The site on this bacterial ArsR family transcriptional regulator posed a mixed chemical problem. Aromatic and aliphatic side chains, which suit a close-fitting nonpolar partner, shared a helix with a glutamate whose charge needed water or hydrogen bonds, and a tryptophan lay on a nearby loop. The binder was a nanobody, numbered here sequentially along its chain. All structures and binding outcomes came from computation, and none was measured.

Target: MYTGTTSKPVNTEKMQRAIFVLETLSDANSKQVLETIKGHRSTTFFELMIYTGINSEELEVLLDKLCDTGAIIQEEVGWHSRFSVDEKRLSALAACAKALARGARF

Starting nanobody: QVQLQESGGGLVQAGGSLRLSCAASGSVRRINAAGWYRQAPGKEREFVAGIASDGVTNYADSVKGRFTISRDNAKNTVYLQMNSLKPEDTAVYYCAVEALLEDAPTDDDDDYPLYWGQGTQVTVSS

In the starting model, the binder's CDR1, CDR2 and framework met the target helix carrying F46, E47, M49, I50 and Y51, while CDR3 reached target T44, F46, W79 and H80. Each mutant was built on the baseline, the best design up to that point.

## Mutant 1: L114P

Binder L114, in CDR3, rested against target F46. Carrying L114P, the binder was predicted to bind better, and it became the baseline. Proline kept the F46 contact, although binder Y37 lost its own. The contacts did not explain the gain, but proline may have stiffened the loop while still offering the aromatic ring a nonpolar surface.

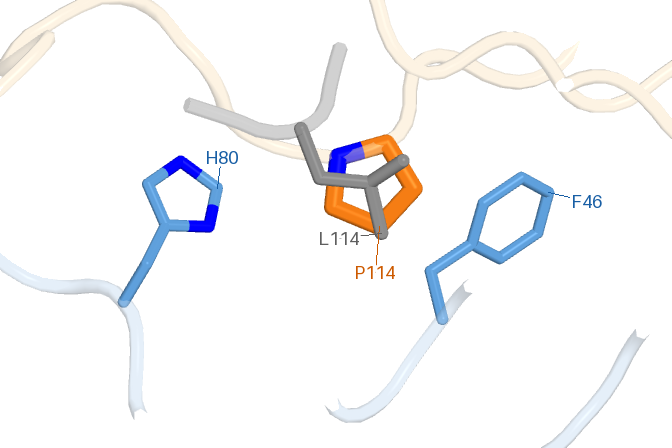
L114P beside target F46 and H80, with the old side chain gray, the new one orange and target residues blue. In every panel, a dashed line is a polar contact in that particular model; the text goes by what most predictions agree on, which may be fewer bonds.

## Mutant 2: D110G

Binder D110, in an acidic stretch of CDR3, only grazed target G78. What D110G did to predicted binding was essentially nothing, and the baseline stood. Glycine just brushed target H80, suggesting that the aspartate had contributed little.

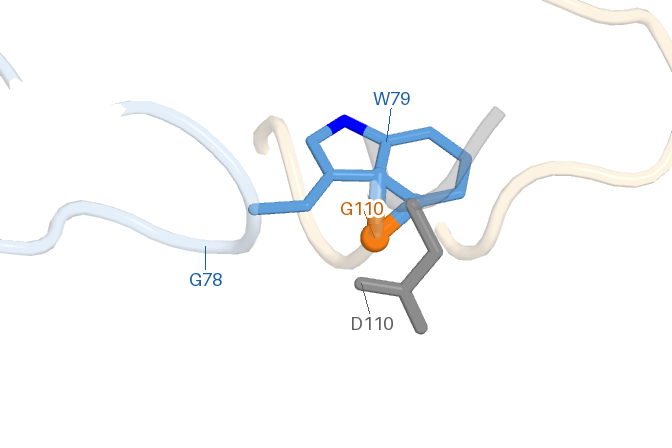
D110G with target G78 and W79.

## Mutant 3: A52S and P113Y

Binder A52 in CDR2 lay against target Y51, and binder P113 in CDR3 against target W79. Grafting A52S and P113Y onto the baseline greatly loosened its predicted grip, and both were discarded. Serine still met Y51, but tyrosine only skimmed W79 and H80. Hydrogen bonds from binder S53 to target E47 and binder D54 to target Y51 disappeared, while others formed from binder N32 to E47 and binder Y37 to the target M49 backbone. Either substitution could have caused the decline.

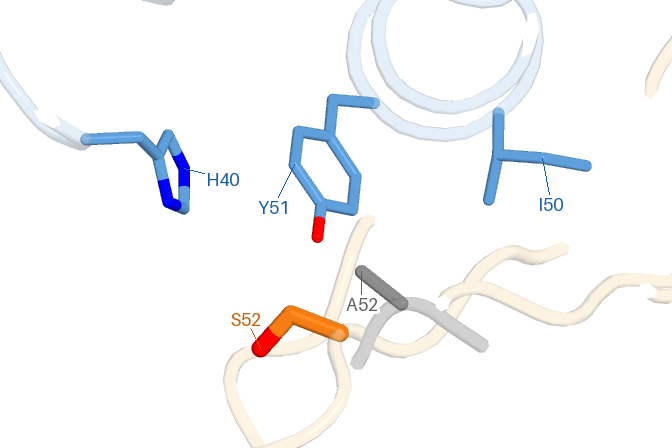
A52S with target H40, I50 and Y51.

## Mutant 4: G35Y

Binder G35, in CDR1, made glancing contact with target F46 and I50. The computed call for G35Y was that binding fell sharply, so glycine stayed. The mutant could not be placed reliably on the target. A rigid aromatic ring probably found no room beneath the helix.

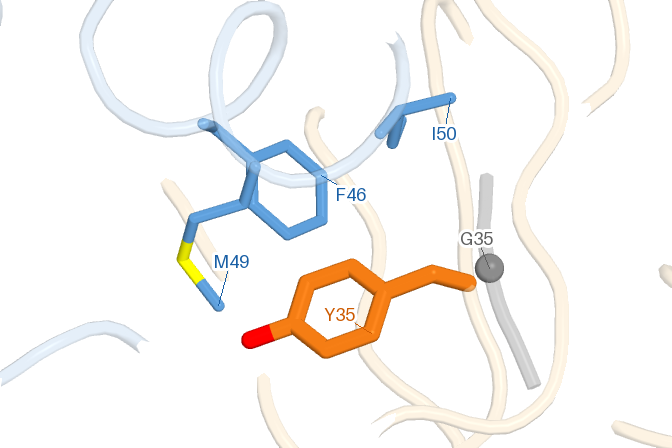
G35Y with target F46, M49 and I50.

## Mutant 5: D109P and D111N

In the binder's CDR3, D109 had no lasting target contact and D111 lightly touched target W79. The predicted effect of D109P with D111N was neutral, and neither was kept. The P109 backbone hydrogen-bonded to target H80, while N111 made no stable contact. Binder Y112 gained target F45 as binder P113 lost W79, so the changes may have offset one another.

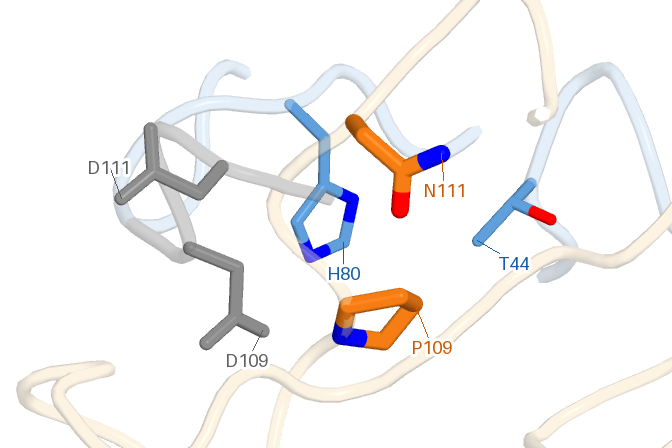
D109P and D111N with target T44 and H80, the old binder laid onto the new pose.

## Mutant 6: A33Y

Binder A33, in CDR1, sat against target F46. Carrying A33Y, the binder was impaired in predicted binding, and alanine stayed. Tyrosine reached target F46, E47 and Y51, but the hydrogen bonds from binder S53 and D54 were lost, and binder E44 came near the like-charged target E57. The large ring probably shifted the binder's seating on the helix.

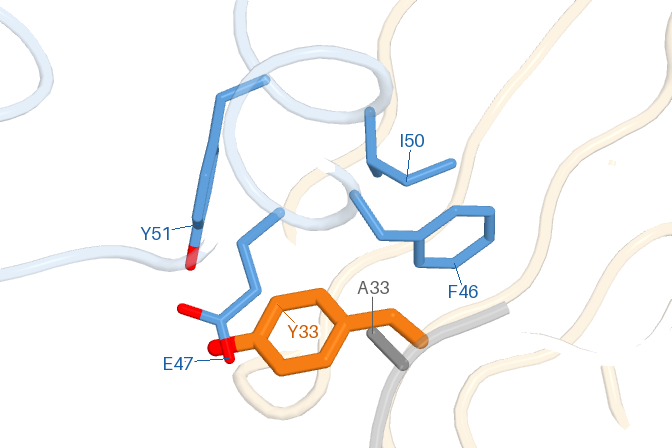
A33Y with target F46, E47, I50 and Y51.

## Mutant 7: D108T

Binder D108, in CDR3, made no persistent contact with the target. D108T did essentially nothing to modelled binding and was not retained. Threonine found no partner either, as expected for a position outside the interface.

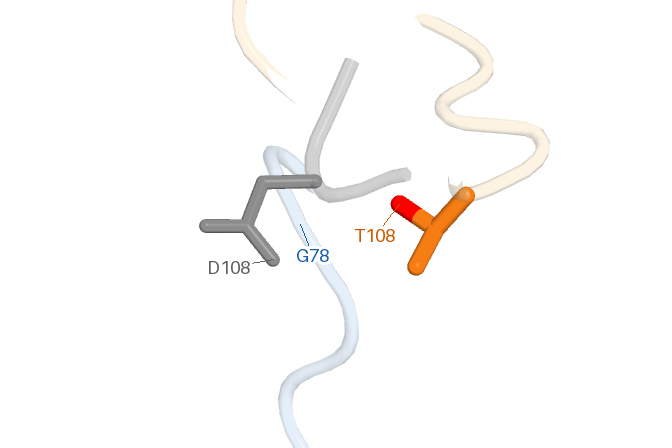
D108T with target G78, the old binder laid onto the new pose.

## Mutant 8: A33S and A52S

Binder A33 and A52 touched target F46 and Y51, respectively. Grafting A33S and A52S onto the baseline weakened its predicted hold severely, and the pair was dropped. The serines kept those contacts, but binder S53 and D54 lost their hydrogen bonds and binder V56 left Y51. Burying hydroxyls without partners may have been costly. Suspicion fell on A52S, shared with mutant 3, though it was never tested alone.

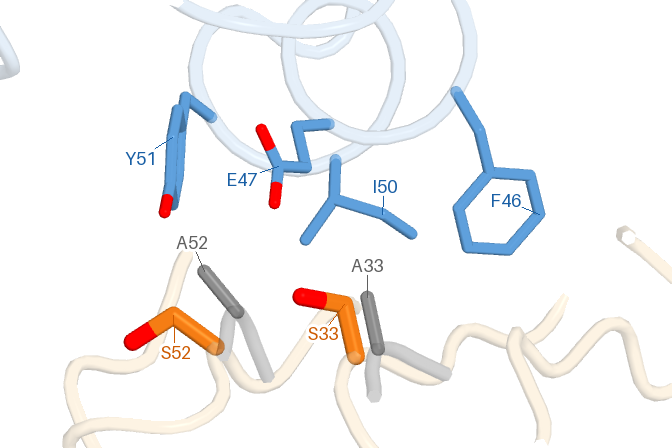
A33S and A52S with target F46, E47, I50 and Y51.

## Mutant 9: G50S

Binder G50, in CDR2, just brushed target I50. The call for G50S was a steep drop in predicted binding, and glycine was retained. No dependable bound arrangement emerged. Even a small side chain may have crowded I50, or the binder's backbone may have needed glycine here.

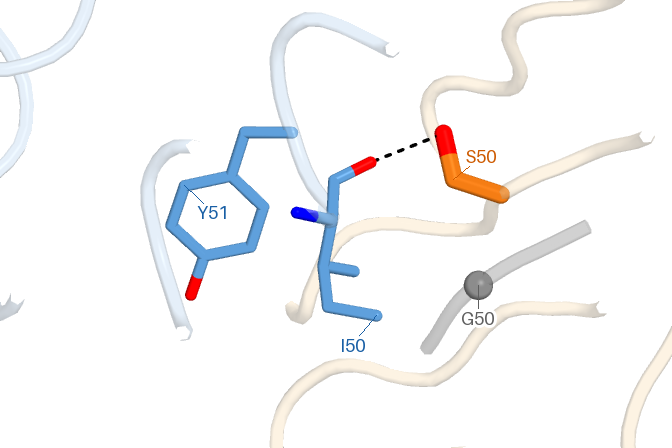
G50S with target I50 and Y51.

## Mutant 10: N58Y

Binder N58, in CDR2, hydrogen-bonded to the backbone of target I50 and Y51. The predicted effect of N58Y was detrimental, and the baseline stood. Tyrosine leaned on the same residues without those bonds, and binder D54 and V56 lost their contacts with Y51. Nonpolar contact apparently could not replace an amide suited to the exposed backbone near the helix end.

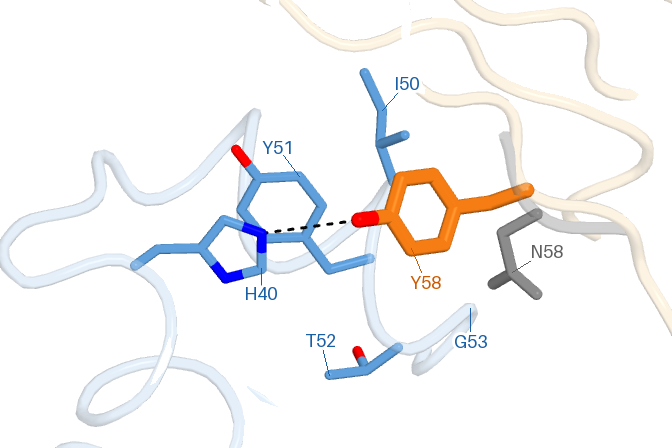
N58Y with target H40, I50, Y51, T52 and G53.

## Mutant 11: N32G and A99P

Binder N32 in CDR1 grazed target E47, and binder A99 in CDR3 had no consistent contact. Carrying N32G and A99P, the binder improved in predicted binding and became the new baseline. Glycine made no steady contact, whereas proline settled against target W79. Binder E98 and L101 also reached W79, and L101 met target T44. Proline may have shaped CDR3 around the tryptophan, but neither substitution was isolated.

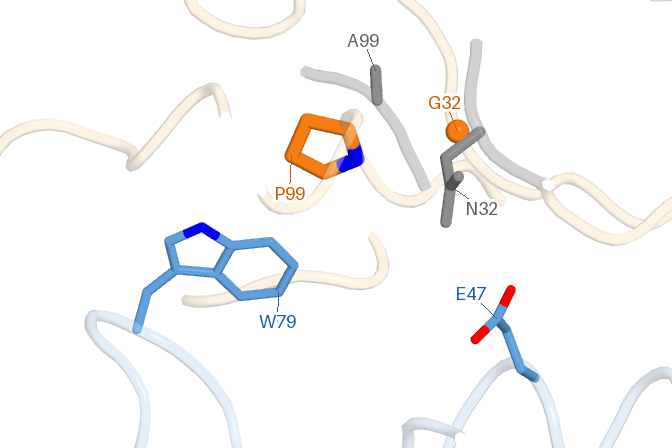
A99P and N32G with target E47 and W79.

## Mutant 12: S53T and P113L

Binder S53 in CDR2 hydrogen-bonded to target E47, and binder P113 rested on target W79. Together, S53T and P113L reduced predicted binding, and neither was carried forward. Threonine preserved the bond and leucine touched W79 and H80, but binder E98, L101 and Y112 all lost W79. Removing proline plausibly disturbed the loop, although a cost from threonine could not be excluded.

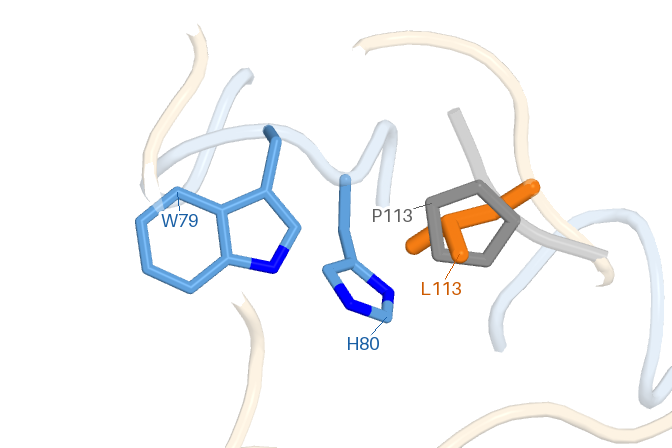
P113L with target W79 and H80.

## Mutant 13: N58Y

In the baseline containing G32 and P99, binder N58 still bonded to the backbone of target I50 and Y51. Grafting N58Y onto this design loosened its modelled grip greatly, so asparagine remained. Tyrosine again traded hydrogen bonds for packing, binder D54 and V56 let go of Y51, and binder E98 lost target W79. The added CDR3 contacts evidently did not make the amide dispensable.

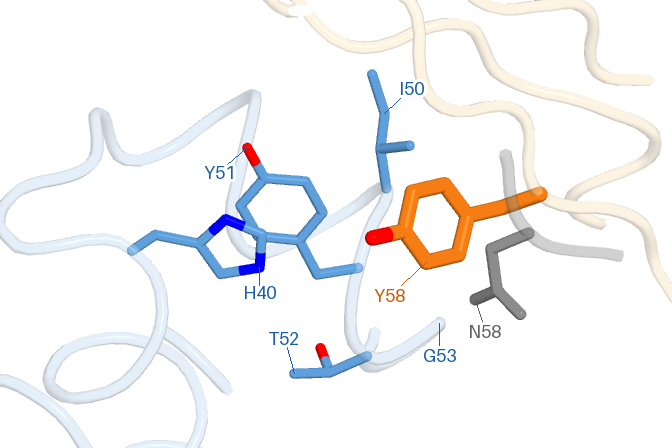
N58Y with target H40, I50, Y51, T52 and G53.

## Mutant 14: N58M and P105M

Binder N58 held the target's I50 and Y51 backbone, while binder P105 in CDR3 lay on target W79. For N58M with P105M, the computed call was that binding was far down, and both were discarded. M58 touched I50 and Y51 without hydrogen bonding, and M105 only skimmed target G78 and W79. Binder E98 and L101 lost W79 too. Both regions seemed to suffer, so the blame could not be divided.

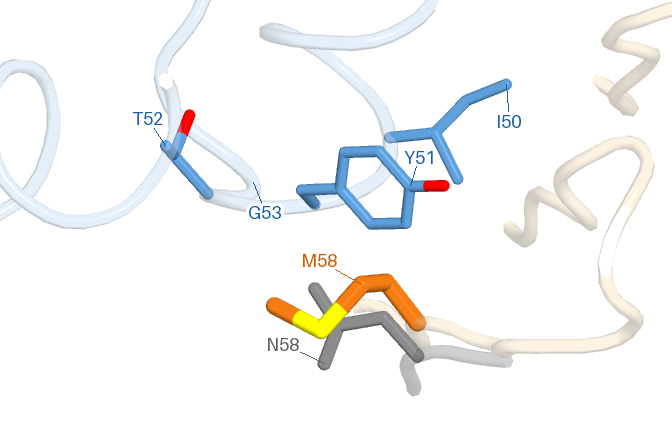
N58M with target I50, Y51, T52 and G53.

## Mutant 15: G35Q and D54E

Binder G35 lightly touched target F46 and I50, and binder D54 in CDR2 hydrogen-bonded to target Y51. The effect of G35Q with D54E on predicted binding was neutral, leaving the baseline in place. Glutamine bonded to the F46 backbone and nestled against F46 and I50. Glutamate kept the Y51 bond but approached the negative target E47, and binder Y37 and F47 lost helix contacts. Gains and losses may have cancelled. Position 35 could evidently accept a flexible side chain, at least in this pairing.

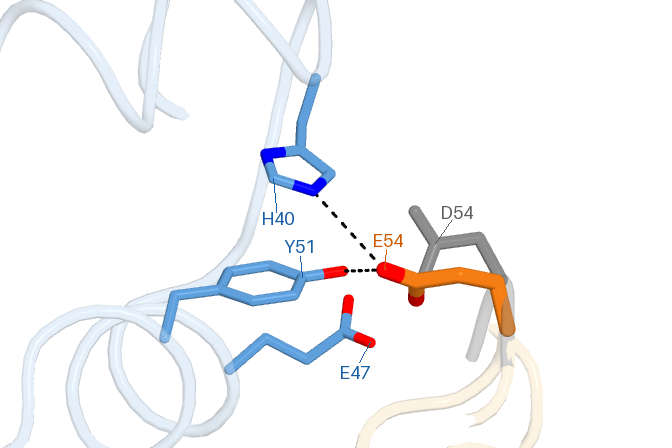
D54E with target H40, E47 and Y51.

## Mutant 16: A52T

Binder A52 lay against target Y51. Carrying A52T, the binder was predicted to bind less well, and the substitution was dropped. Threonine touched target I50 as well as Y51 but made no hydrogen bond to them, and binder L101 lost target T44 and W79. Its branched side chain may have nudged the binder without a polar interaction to compensate.

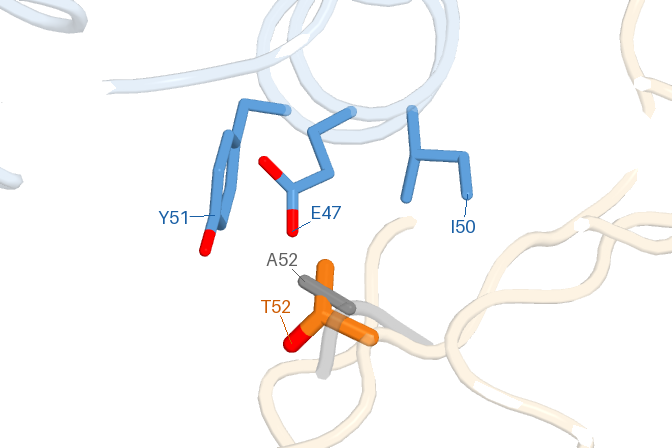
A52T with target E47, I50 and Y51.

## Mutant 17: N58S and E98G

Binder N58 bonded to the target's I50 and Y51 backbone. Binder E98, in CDR3, hydrogen-bonded to target T44 and lay against target F46 and W79, though near the like-charged E47. N58S with E98G reduced predicted binding drastically, and neither was kept. The model gave no trustworthy placement. Shortening both side chains probably removed polar anchors, outweighing any relief of repulsion, but their separate costs remained unknown.

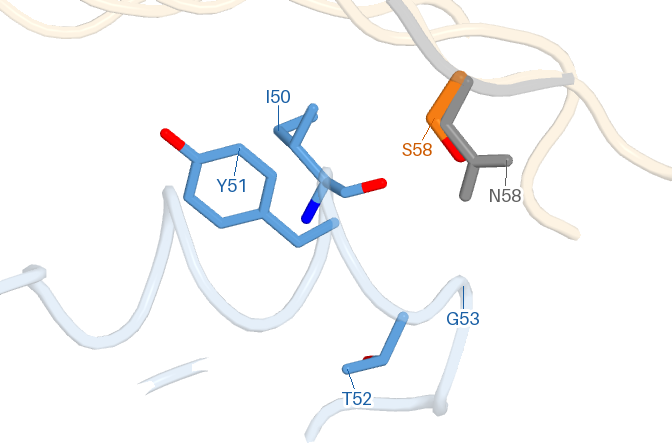
N58S with target I50, Y51, T52 and G53, the mutant laid onto the earlier design's pose.

## Mutant 18: A52D

Binder A52 made only nonpolar contact with target Y51. Grafting A52D onto the baseline improved its predicted grip, and this mutant became the baseline. Aspartate both lay against Y51 and hydrogen-bonded to it, which neither serine nor threonine had done. A carboxylate suits a tyrosine hydroxyl, and that pairing probably explained the gain. Binder S53 and D54 lost their hydrogen bonds and V56 left Y51, so those losses alone were unlikely to explain the earlier declines.

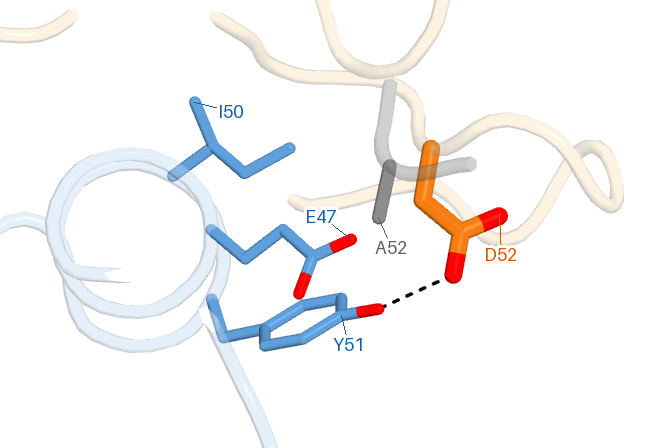
A52D with target E47, I50 and Y51.

## Mutant 19: A33S

Binder A33 still rested on target F46. The call for A33S alone was that predicted binding stayed flat, so alanine was kept. Serine maintained the contact, and binder L101 gained target W79. Small size seemed to matter more here than polarity. This pointed further toward A52S in mutant 8, although the baseline had since changed.

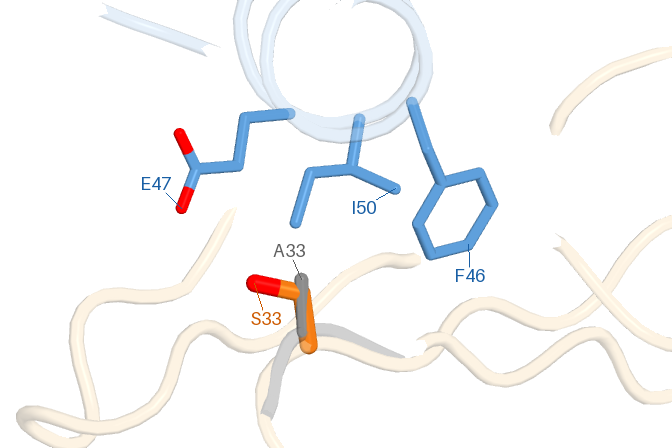
A33S with target F46, E47 and I50.

## The resulting design

The best design overall was mutant 18, carrying N32G, A52D, A99P and L114P. It was predicted to bind far better than the starting nanobody, with a confidently modelled interface.

Final nanobody: QVQLQESGGGLVQAGGSLRLSCAASGSVRRIGAAGWYRQAPGKEREFVAGIDSDGVTNYADSVKGRFTISRDNAKNTVYLQMNSLKPEDTAVYYCAVEPLLEDAPTDDDDDYPPYWGQGTQVTVSS

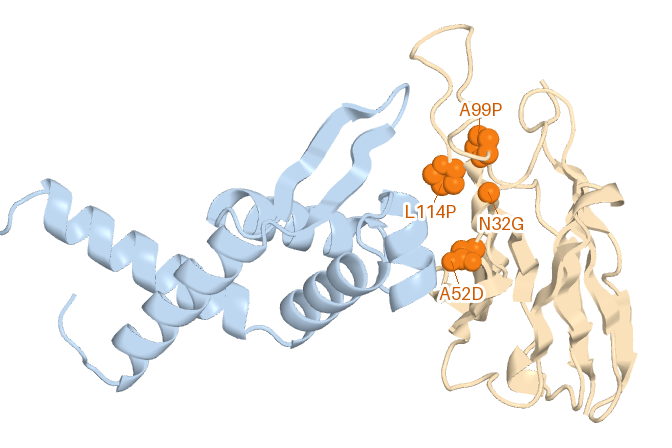
The final complex, with the target pale blue, the binder pale orange and side chains that differ from the start as orange spheres.

## What the predictions favored

Along the target helix, the predictions favored compact side chains and well-placed hydrogen bonds. Target F46 was covered by binder A33, A96, E98 and P114, with alanine or serine acceptable at 33, while framework Y37 and F47 met target M49 and I50. Binder position 52 did best as aspartate, bonded to target Y51, and position 58 as asparagine, bonded to the backbone of target I50 and Y51. Binder E98 supplied a hydrogen bond to target T44 despite the nearby charge of E47.

At target W79, the favored surface was largely nonpolar and rich in proline, formed mainly by binder P99, A104, P105 and P113, with L101 against neighboring target T44 and H80. The substitutions tried at binder aspartates 108 to 111 made little predicted difference.

The predictions argued against tyrosine at binder 33 or 35, serine in place of G50, threonine and probably serine at 52, and any tested replacement of N58. Replacing E98, P105 or P113 also looked risky, though each was changed only alongside another residue. Touching more of the target was not enough: the predictions favored side chains that fitted the space and gave polar groups a partner.